# Designing an antibody Fv against a bacterial TusA family sulfurtransferase

Target sequence: MSELPDAHVEWDAGRLGCGEVLVMLRSRMRRLAGGQVLKVTVRDLGAPEEMPAWCRMTRRRLLRADHPDYWIEQRQEP

Starting Fv, numbered sequentially along each chain: VH: EVQLVESGGGLVQPGGSLRLSCAASGFTISDGVIHWVRQAPGKGLEWVASILPDDGITYYADSVKGRFTISADTSKNTAYLQMNSLRAEDTAVYYCARGGLGRGLGAFDYWGQGTLVTVSS VL: DIQMTQSPSSLSASVGDRVTITCRASQSISNFLAWYQQKPGKAPKLLIYSASSLQSGVPSRFSGSRSGTDFTLTISSLQPEDFATYYCQQDYSVESYTFGQGTKVEIK

Predicted starting complex, target first:
Amino acid sequence: MSELPDAHVEWDAGRLGCGEVLVMLRSRMRRLAGGQVLKVTVRDLGAPEEMPAWCRMTRRRLLRADHPDYWIEQRQEP
Amino acid sequence: EVQLVESGGGLVQPGGSLRLSCAASGFTISDGVIHWVRQAPGKGLEWVASILPDDGITYYADSVKGRFTISADTSKNTAYLQMNSLRAEDTAVYYCARGGLGRGLGAFDYWGQGTLVTVSS
Amino acid sequence: DIQMTQSPSSLSASVGDRVTITCRASQSISNFLAWYQQKPGKAPKLLIYSASSLQSGVPSRFSGSRSGTDFTLTISSLQPEDFATYYCQQDYSVESYTFGQGTKVEIK
């Protein structure tokens, strides 16, 4: 059973590479209020390393990483 | 062409202040990360500060926390480094550099020419 | 902080030589390692990112590799324009990017 809340928005990035996905991810996360969760599917084999790094740099919490699926919580206010 | 141009360096006394500018062209700074890296004469590279302008997120090296402030004006596509309470050990060439949020997240793929800051009595 | 220990600090080599520079991280940094070239009076130039990925526009004689916490920059056949100082940099920690101390490559 999932121990995480359901995602508020889901995005299947299809066959996009990590570089392209990460650029788009900023725009998609901008639409979420603090605390809301995006589930994104990233199939690029670089994603297991790059998705957590992106979350650390942008101070978004990575709630669950289960490649190819990633659950990212939008940053609360600074 | 991606370009970064630093300005604002000069000679300043200890305890003084100086504001550096990093004017970007060929890309939009709100899409990426801007870093400041300094190099003391004859020494290696030292990261100083980073800003993610779209997010308003900033990071600072311990050596400059509380004294330096990185900021950005996205309407001018320019980042700034406000340096206060300057010390002799802050003497260096200051580079601004671009980092991406994609592959090579913290790798600095474009650098400016640098601007010299000299802190001397 | 993550320490990056670079070796050698300097070396002399002839055009055509194979040159190897190493960088060791004080902890695991996965593949978050970049290599830069810096010529006197110039800004650094990115050569390698993600340990082994060649930056666009960089000659194929440059390559990078990783074995655990040990990282290697190799120049397969040294050219006159390759005489410079080389730095490694970890980008695993966003709060404390750390560079190695540099390796100066000089003509024999």

All structures and binding effects here are computational predictions, with no experimental measurements behind them.

## The heavy-chain loops and CDR-L3

Problem: What happens when the starting design takes heavy p.Leu52Trp, p.Asp54Gly and p.Gly102Arg?

Solution: Predicted binding is weaker. Originally, in CDR-H2, Leu52 rests against target Met57 and Thr58 and Asp54 forms a salt bridge with target Arg30, while Gly102 in CDR-H3 only grazes the target. The variant has no reliable pose. Crowding by tryptophan or loss of the acid could be responsible.

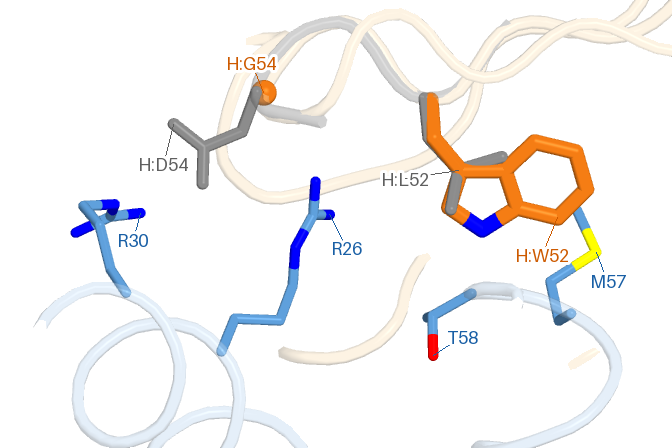
Heavy p.Leu52Trp and p.Asp54Gly are laid onto the earlier pose near target Arg26, Arg30, Met57 and Thr58, with old side chains gray, new ones orange and target residues blue. In every panel, a dashed line is a polar contact in that particular model; the description keeps to bonds found in a majority of the models.

Problem: How does the starting design fare with heavy p.Leu52Gly, p.Ile57Val and p.Leu101Met?

Solution: This variant has weaker predicted binding and cannot be placed with confidence. Before mutation, Ile57 in CDR-H2 lies against target Thr58, Arg59 and Arg75, and Leu101 in CDR-H3 against target Arg26. Shrinking heavy Leu52 and Ile57 together plausibly leaves gaps around target Thr58, though methionine may also contribute.

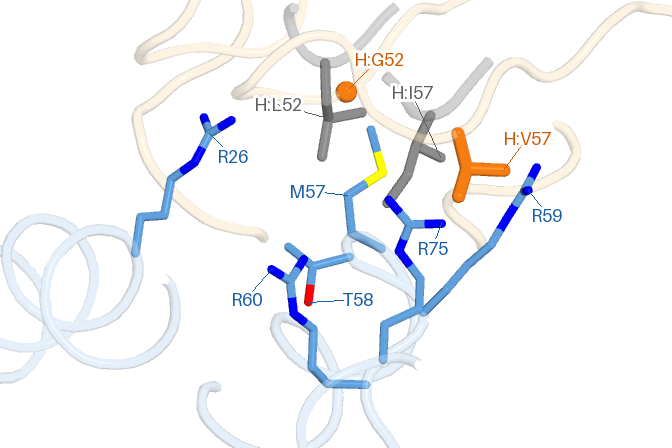
Heavy p.Ile57Val and p.Leu52Gly are laid onto the earlier pose near target Met57, Thr58, Arg59 and Arg75.

Problem: What if heavy p.Leu101Met is paired with light p.Tyr92Asp?

Solution: Predicted binding is again weaker, with an uncertain pose. In the starting design, light Tyr92 in CDR-L3 leans on target Arg56. Aspartate offers a complementary charge but gives up the ring's broad surface. That trade may be costly, as may replacing heavy Leu101 beside target Arg26.

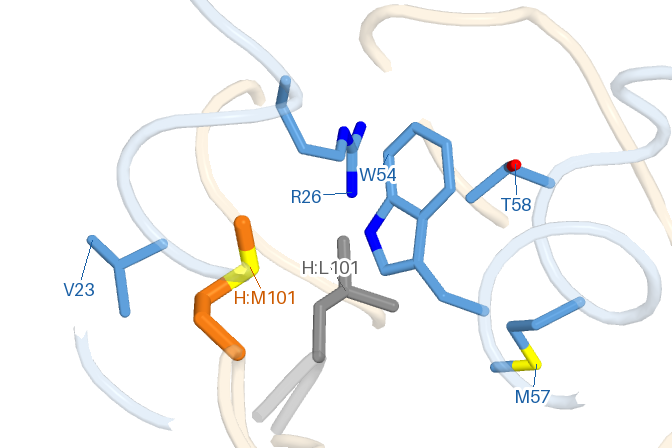
Heavy p.Leu101Met is shown with target Val23, Arg26, Trp54, Met57 and Thr58.

Problem: What do light p.Asn31Ser and p.Val94Pro do together?

Solution: They make predicted binding stronger, and the variant becomes the running best. In CDR-L1, Asn31 hydrogen-bonds to target Glu49, whereas Ser31 only brushes it. In CDR-L3, Pro94 keeps valine's contact with target Met57. Proline may steady the loop, but these contacts do not explain the gain.

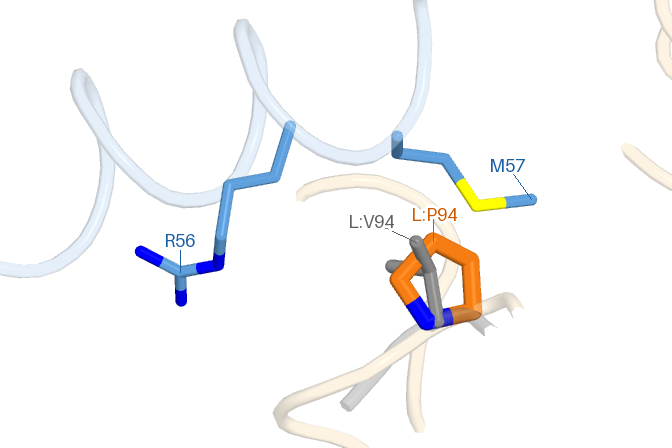
Light p.Val94Pro is shown with target Arg56 and Met57.

## The heavy chain and the target's arginines

Problem: How does the running best respond to heavy p.Tyr59Glu?

Solution: Predicted binding is weaker. Tyr59 in CDR-H2 hydrogen-bonds to the backbone of target Arg56 and Met57 and to target Arg59, while its ring lies against the latter two. Glutamate replaces all this with a salt bridge to target Arg59. Despite gains nearby, including heavy Asp54 pairing with target Arg26, charge seems a poor substitute for tyrosine's shape and reach.

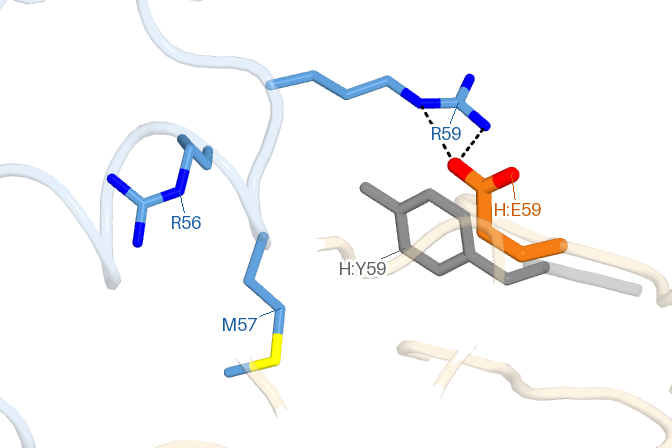
Heavy p.Tyr59Glu is shown with target Arg56, Met57 and Arg59.

Problem: What follows from heavy p.Asp55Val with p.Tyr59Arg?

Solution: Predicted binding is far weaker, and no dependable pose emerges. In the running best, Asp55 in CDR-H2 forms salt bridges with target Arg26 and Arg60 and a backbone hydrogen bond with target Arg75. Valine removes its charge, while arginine replaces heavy Tyr59 beside an already positive surface. Either could be damaging.

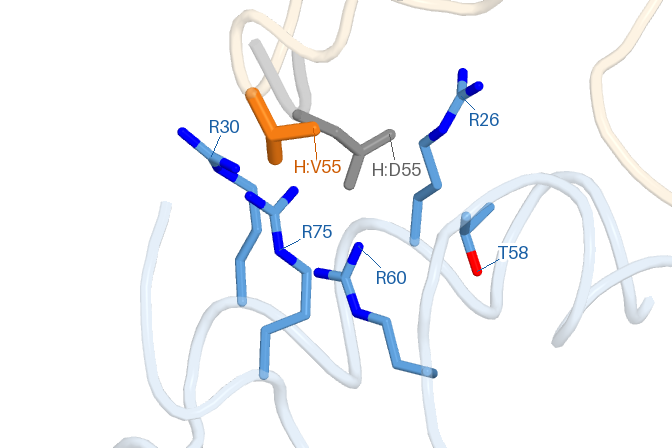
Heavy p.Asp55Val is laid onto the earlier pose near target Arg26, Arg30, Arg60 and Arg75.

Problem: What does heavy p.Gly102Arg do alone?

Solution: Predicted binding is essentially unchanged, so the running best stays. Glycine skims target Gly19, Leu22 and Val23. Arginine settles against Val23, and heavy Leu101 gains contact with target Thr58, without net benefit. This tolerance suggests that the first variant suffers mainly from its CDR-H2 mutations.

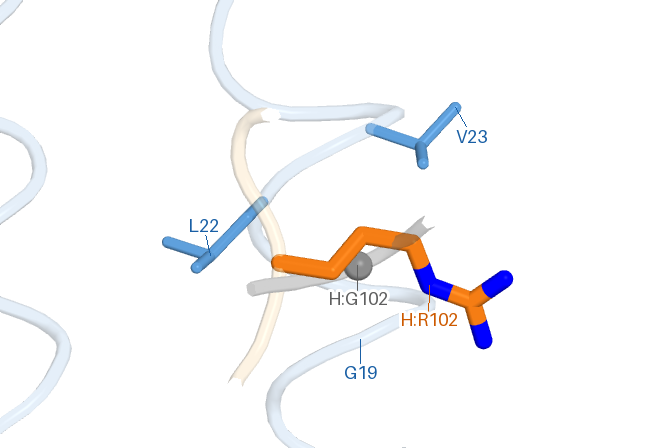
Heavy p.Gly102Arg is shown with target Gly19, Leu22 and Val23.

Problem: What is the effect of heavy p.Asp55Gln alone?

Solution: The result is far weaker predicted binding, with no trustworthy pose. Glutamine can form hydrogen bonds but cannot reproduce aspartate's salt bridges to target Arg26 and Arg60. Because this mutation is isolated, it strongly suggests that the site needs negative charge rather than mere polarity.

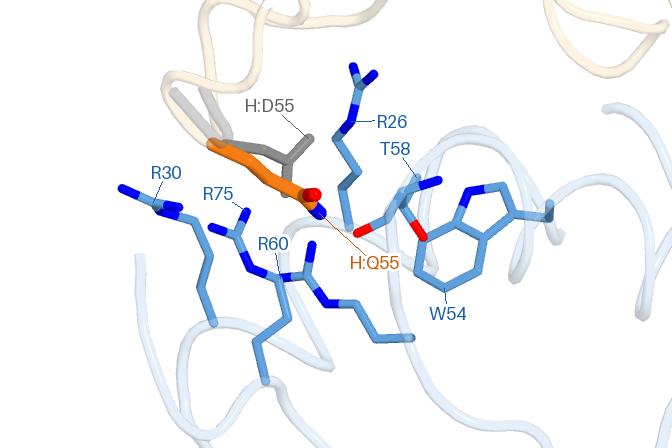
Heavy p.Asp55Gln is laid onto the earlier pose near target Arg26, Arg30, Arg60 and Arg75.

Problem: How do heavy p.Val33Gly, p.Leu52Ile and p.Asp54Val fare together?

Solution: Predicted binding is far weaker, and the pose is unresolved. In the running best, Val33 in CDR-H1 and Leu52 both touch target Met57, and Asp54 pairs with target Arg30. The mutations strip one side chain, reshape another and remove an acid, so the loss could involve packing, charge or both.

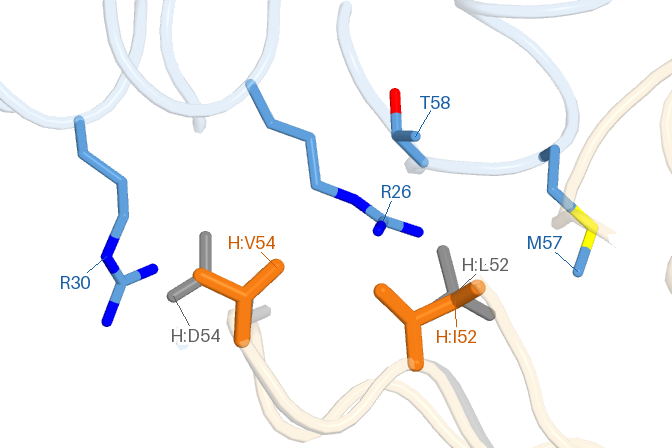
Heavy p.Leu52Ile and p.Asp54Val are laid onto the earlier pose near target Arg26, Arg30, Met57 and Thr58.

## The light-chain loops and their heavy-chain partners

Problem: What comes of light p.Asp91Gly?

Solution: Predicted binding is far stronger, making this the running best. Neither residue at this CDR-L3 position holds a lasting contact with the target. Elsewhere, heavy Asp54 gains packing and a salt bridge with target Arg26, heavy Leu101 gains a backbone hydrogen bond with target Trp54, and light Ser30 loses its hydrogen bond to target Glu49. The effect appears indirect: removing the charged side chain may let neighbouring loops settle better.

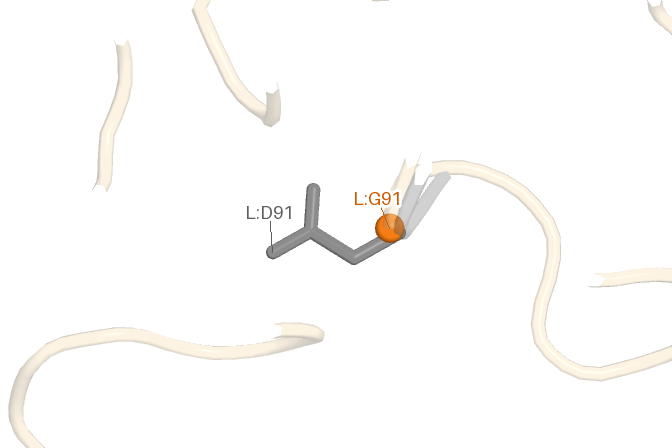
Light p.Asp91Gly is shown, with no target residue near enough to draw.

Problem: What happens with heavy p.Ile57His and p.Arg103His plus light p.Ser30His?

Solution: Together they leave predicted binding far weaker. Heavy His57 keeps isoleucine's contact with target Arg59 but loses Thr58 and Arg75. Nearby, heavy Asp55 trades its salt bridge with target Arg26 for one with Arg75, losing its backbone hydrogen bond there. Heavy His103 in CDR-H3 sits more firmly against target Gly19, and light His30 touches target Glu49 as serine does. Light Pro94 leaves target Met57. Disturbed CDR-H2 packing is a plausible but unisolated cause.

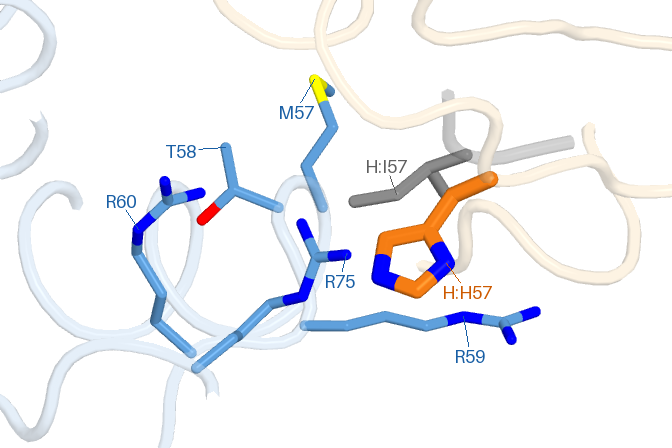
Heavy p.Ile57His is shown with target Thr58, Arg59 and Arg75.

Problem: What about heavy p.Asp55Glu and p.Gly102Ser plus light p.Ser30Tyr?

Solution: Predicted binding is stronger, and all three enter the running best. Heavy Glu55 keeps the salt bridge to target Arg60 and the backbone hydrogen bond with Arg75, and now pairs its charge with Arg75 instead of Arg26. Heavy Asp31 picks up a salt bridge to target Arg26. Heavy Ser102 nestles against target Leu22 and Val23, while light Tyr30 maintains contact with target Glu49.

Heavy Tyr59 loses its hydrogen bond to target Arg59, and heavy Leu101 its contacts with target Arg26 and Trp54. The longer acid may spread charge pairing more usefully, but the credit cannot be divided.

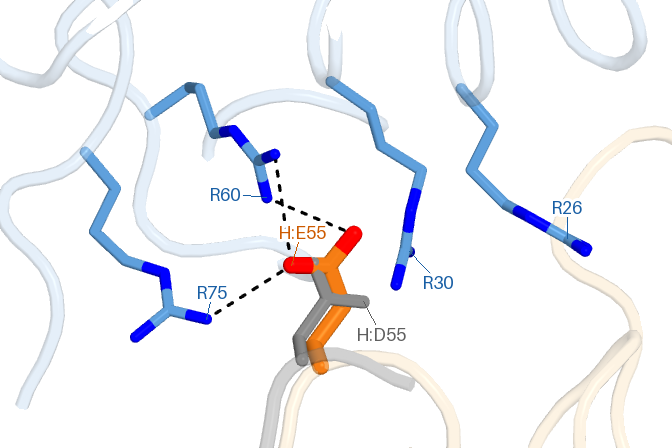
Heavy p.Asp55Glu is shown with target Arg26, Arg30, Arg60 and Arg75.

Problem: What if heavy p.Glu55Asp and light p.Tyr30Ser and p.Ser31Asn restore the starting residues?

Solution: Weaker predicted binding follows. Heavy Asp55 keeps the salt bridge to target Arg60 but lacks glutamate's bridge to Arg75. Light Ser30 swaps tyrosine's packing on target Glu49 for a hydrogen bond. Light Ser31 hydrogen-bonds to Glu49 in the running best, whereas Asn31 makes no persistent contact. These losses may outweigh small gains elsewhere.

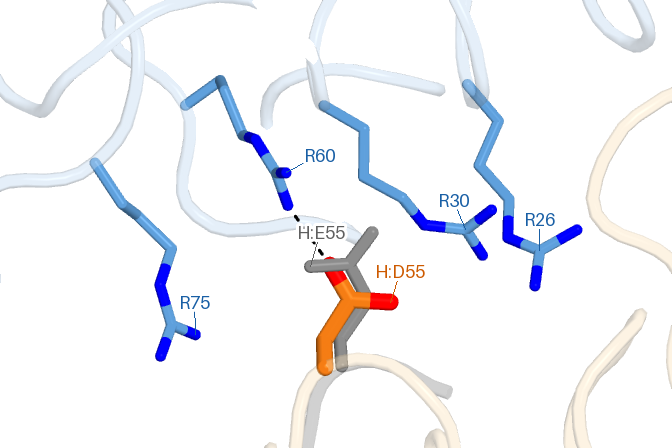
Heavy p.Glu55Asp is shown with target Arg26, Arg30, Arg60 and Arg75.

Problem: How do heavy p.Asp54Ser and p.Gly100Glu combine with light p.Ser31Tyr?

Solution: The combination has weaker predicted binding. Heavy Ser54 replaces salt bridges to target Arg26 and Arg30 with a backbone hydrogen bond to Arg30. Heavy Glu100 in CDR-H3, like glycine, scarcely reaches target Met57. Light Tyr31 lies against target Glu49 and Glu50 and hydrogen-bonds to Glu50, but serine's bonds to Glu49 disappear, as does that residue's salt bridge with light framework Arg66. Lost charge pairing on both chains is a reasonable explanation.

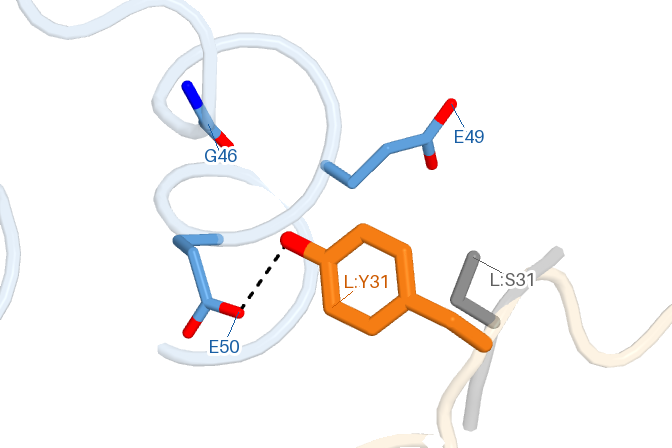
Light p.Ser31Tyr is shown with target Glu49 and Glu50.

Problem: What results from heavy p.Ile57Tyr with light p.Phe32Asp?

Solution: Predicted binding is far weaker. Heavy Tyr57 keeps isoleucine's packing partners and adds a hydrogen bond to target Arg75. In CDR-L1, Asp32 gains a salt bridge to target Arg56 but abandons phenylalanine's packing on target Glu49 and Ala53. Backbone hydrogen bonds also vanish between heavy Asp31, Glu55 and Tyr59 and target Arg26, Arg75 and Arg56, respectively. Losing the light-chain ring, or making room for the heavy-chain one, may unsettle the fit.

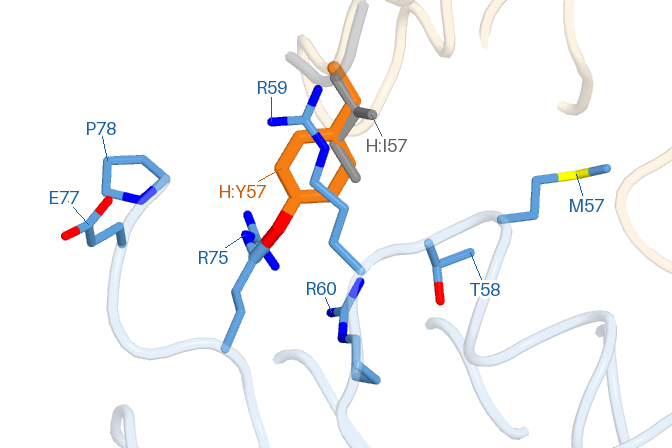
Heavy p.Ile57Tyr is shown with target Thr58, Arg59 and Arg75.

## The whole interface

The best design overall carries heavy p.Asp55Glu and p.Gly102Ser with light p.Ser30Tyr, p.Asn31Ser, p.Asp91Gly and p.Val94Pro. Its modelled interface is confident, and its predicted binding is far stronger than the starting design's.

Final sequence: VH: EVQLVESGGGLVQPGGSLRLSCAASGFTISDGVIHWVRQAPGKGLEWVASILPDEGITYYADSVKGRFTISADTSKNTAYLQMNSLRAEDTAVYYCARGGLSRGLGAFDYWGQGTLVTVSS VL: DIQMTQSPSSLSASVGDRVTITCRASQSIYSFLAWYQQKPGKAPKLLIYSASSLQSGVPSRFSGSRSGTDFTLTISSLQPEDFATYYCQQGYSPESYTFGQGTKVEIK

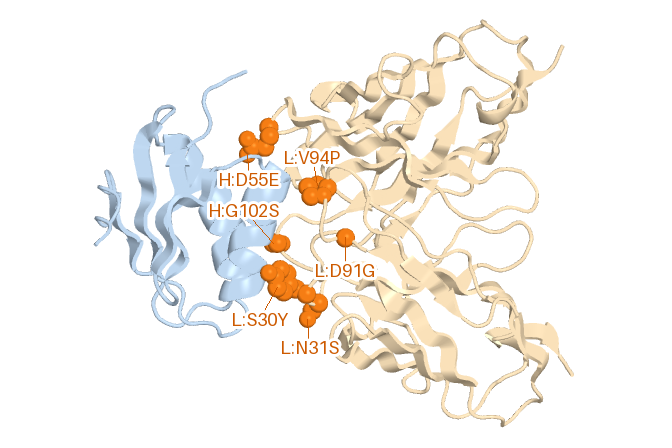
The final complex shows the target in pale blue, the binder in pale orange and side chains that differ from the start as orange spheres.

The predictions favor acids facing the target's arginine cluster: heavy Asp31 and Asp54 at Arg26, Asp54 also at Arg30, and Glu55 at Arg60 and Arg75. The evidence is clearest at heavy 55, where neutral glutamine alone is very costly.

Along the target's Ala53 to Arg59 stretch, they favor nonpolar and aromatic surfaces: heavy Leu52, Ile57, Tyr59 and Leu105, and light Phe32, Tyr92 and Pro94. At target Glu49, the preferred arrangement combines light Tyr30 packing, Ser31 hydrogen bonding and Arg66 charge pairing. Glycine is favored over aspartate at light 91, while heavy 102 tolerates small or long side chains. Many of these preferences rest on combined mutations and remain tentative.

The predictions argue against neutralizing the CDR-H2 acids, reshaping heavy Leu52 or Ile57, or trading contacting aromatic rings for acids simply because a target arginine lies nearby.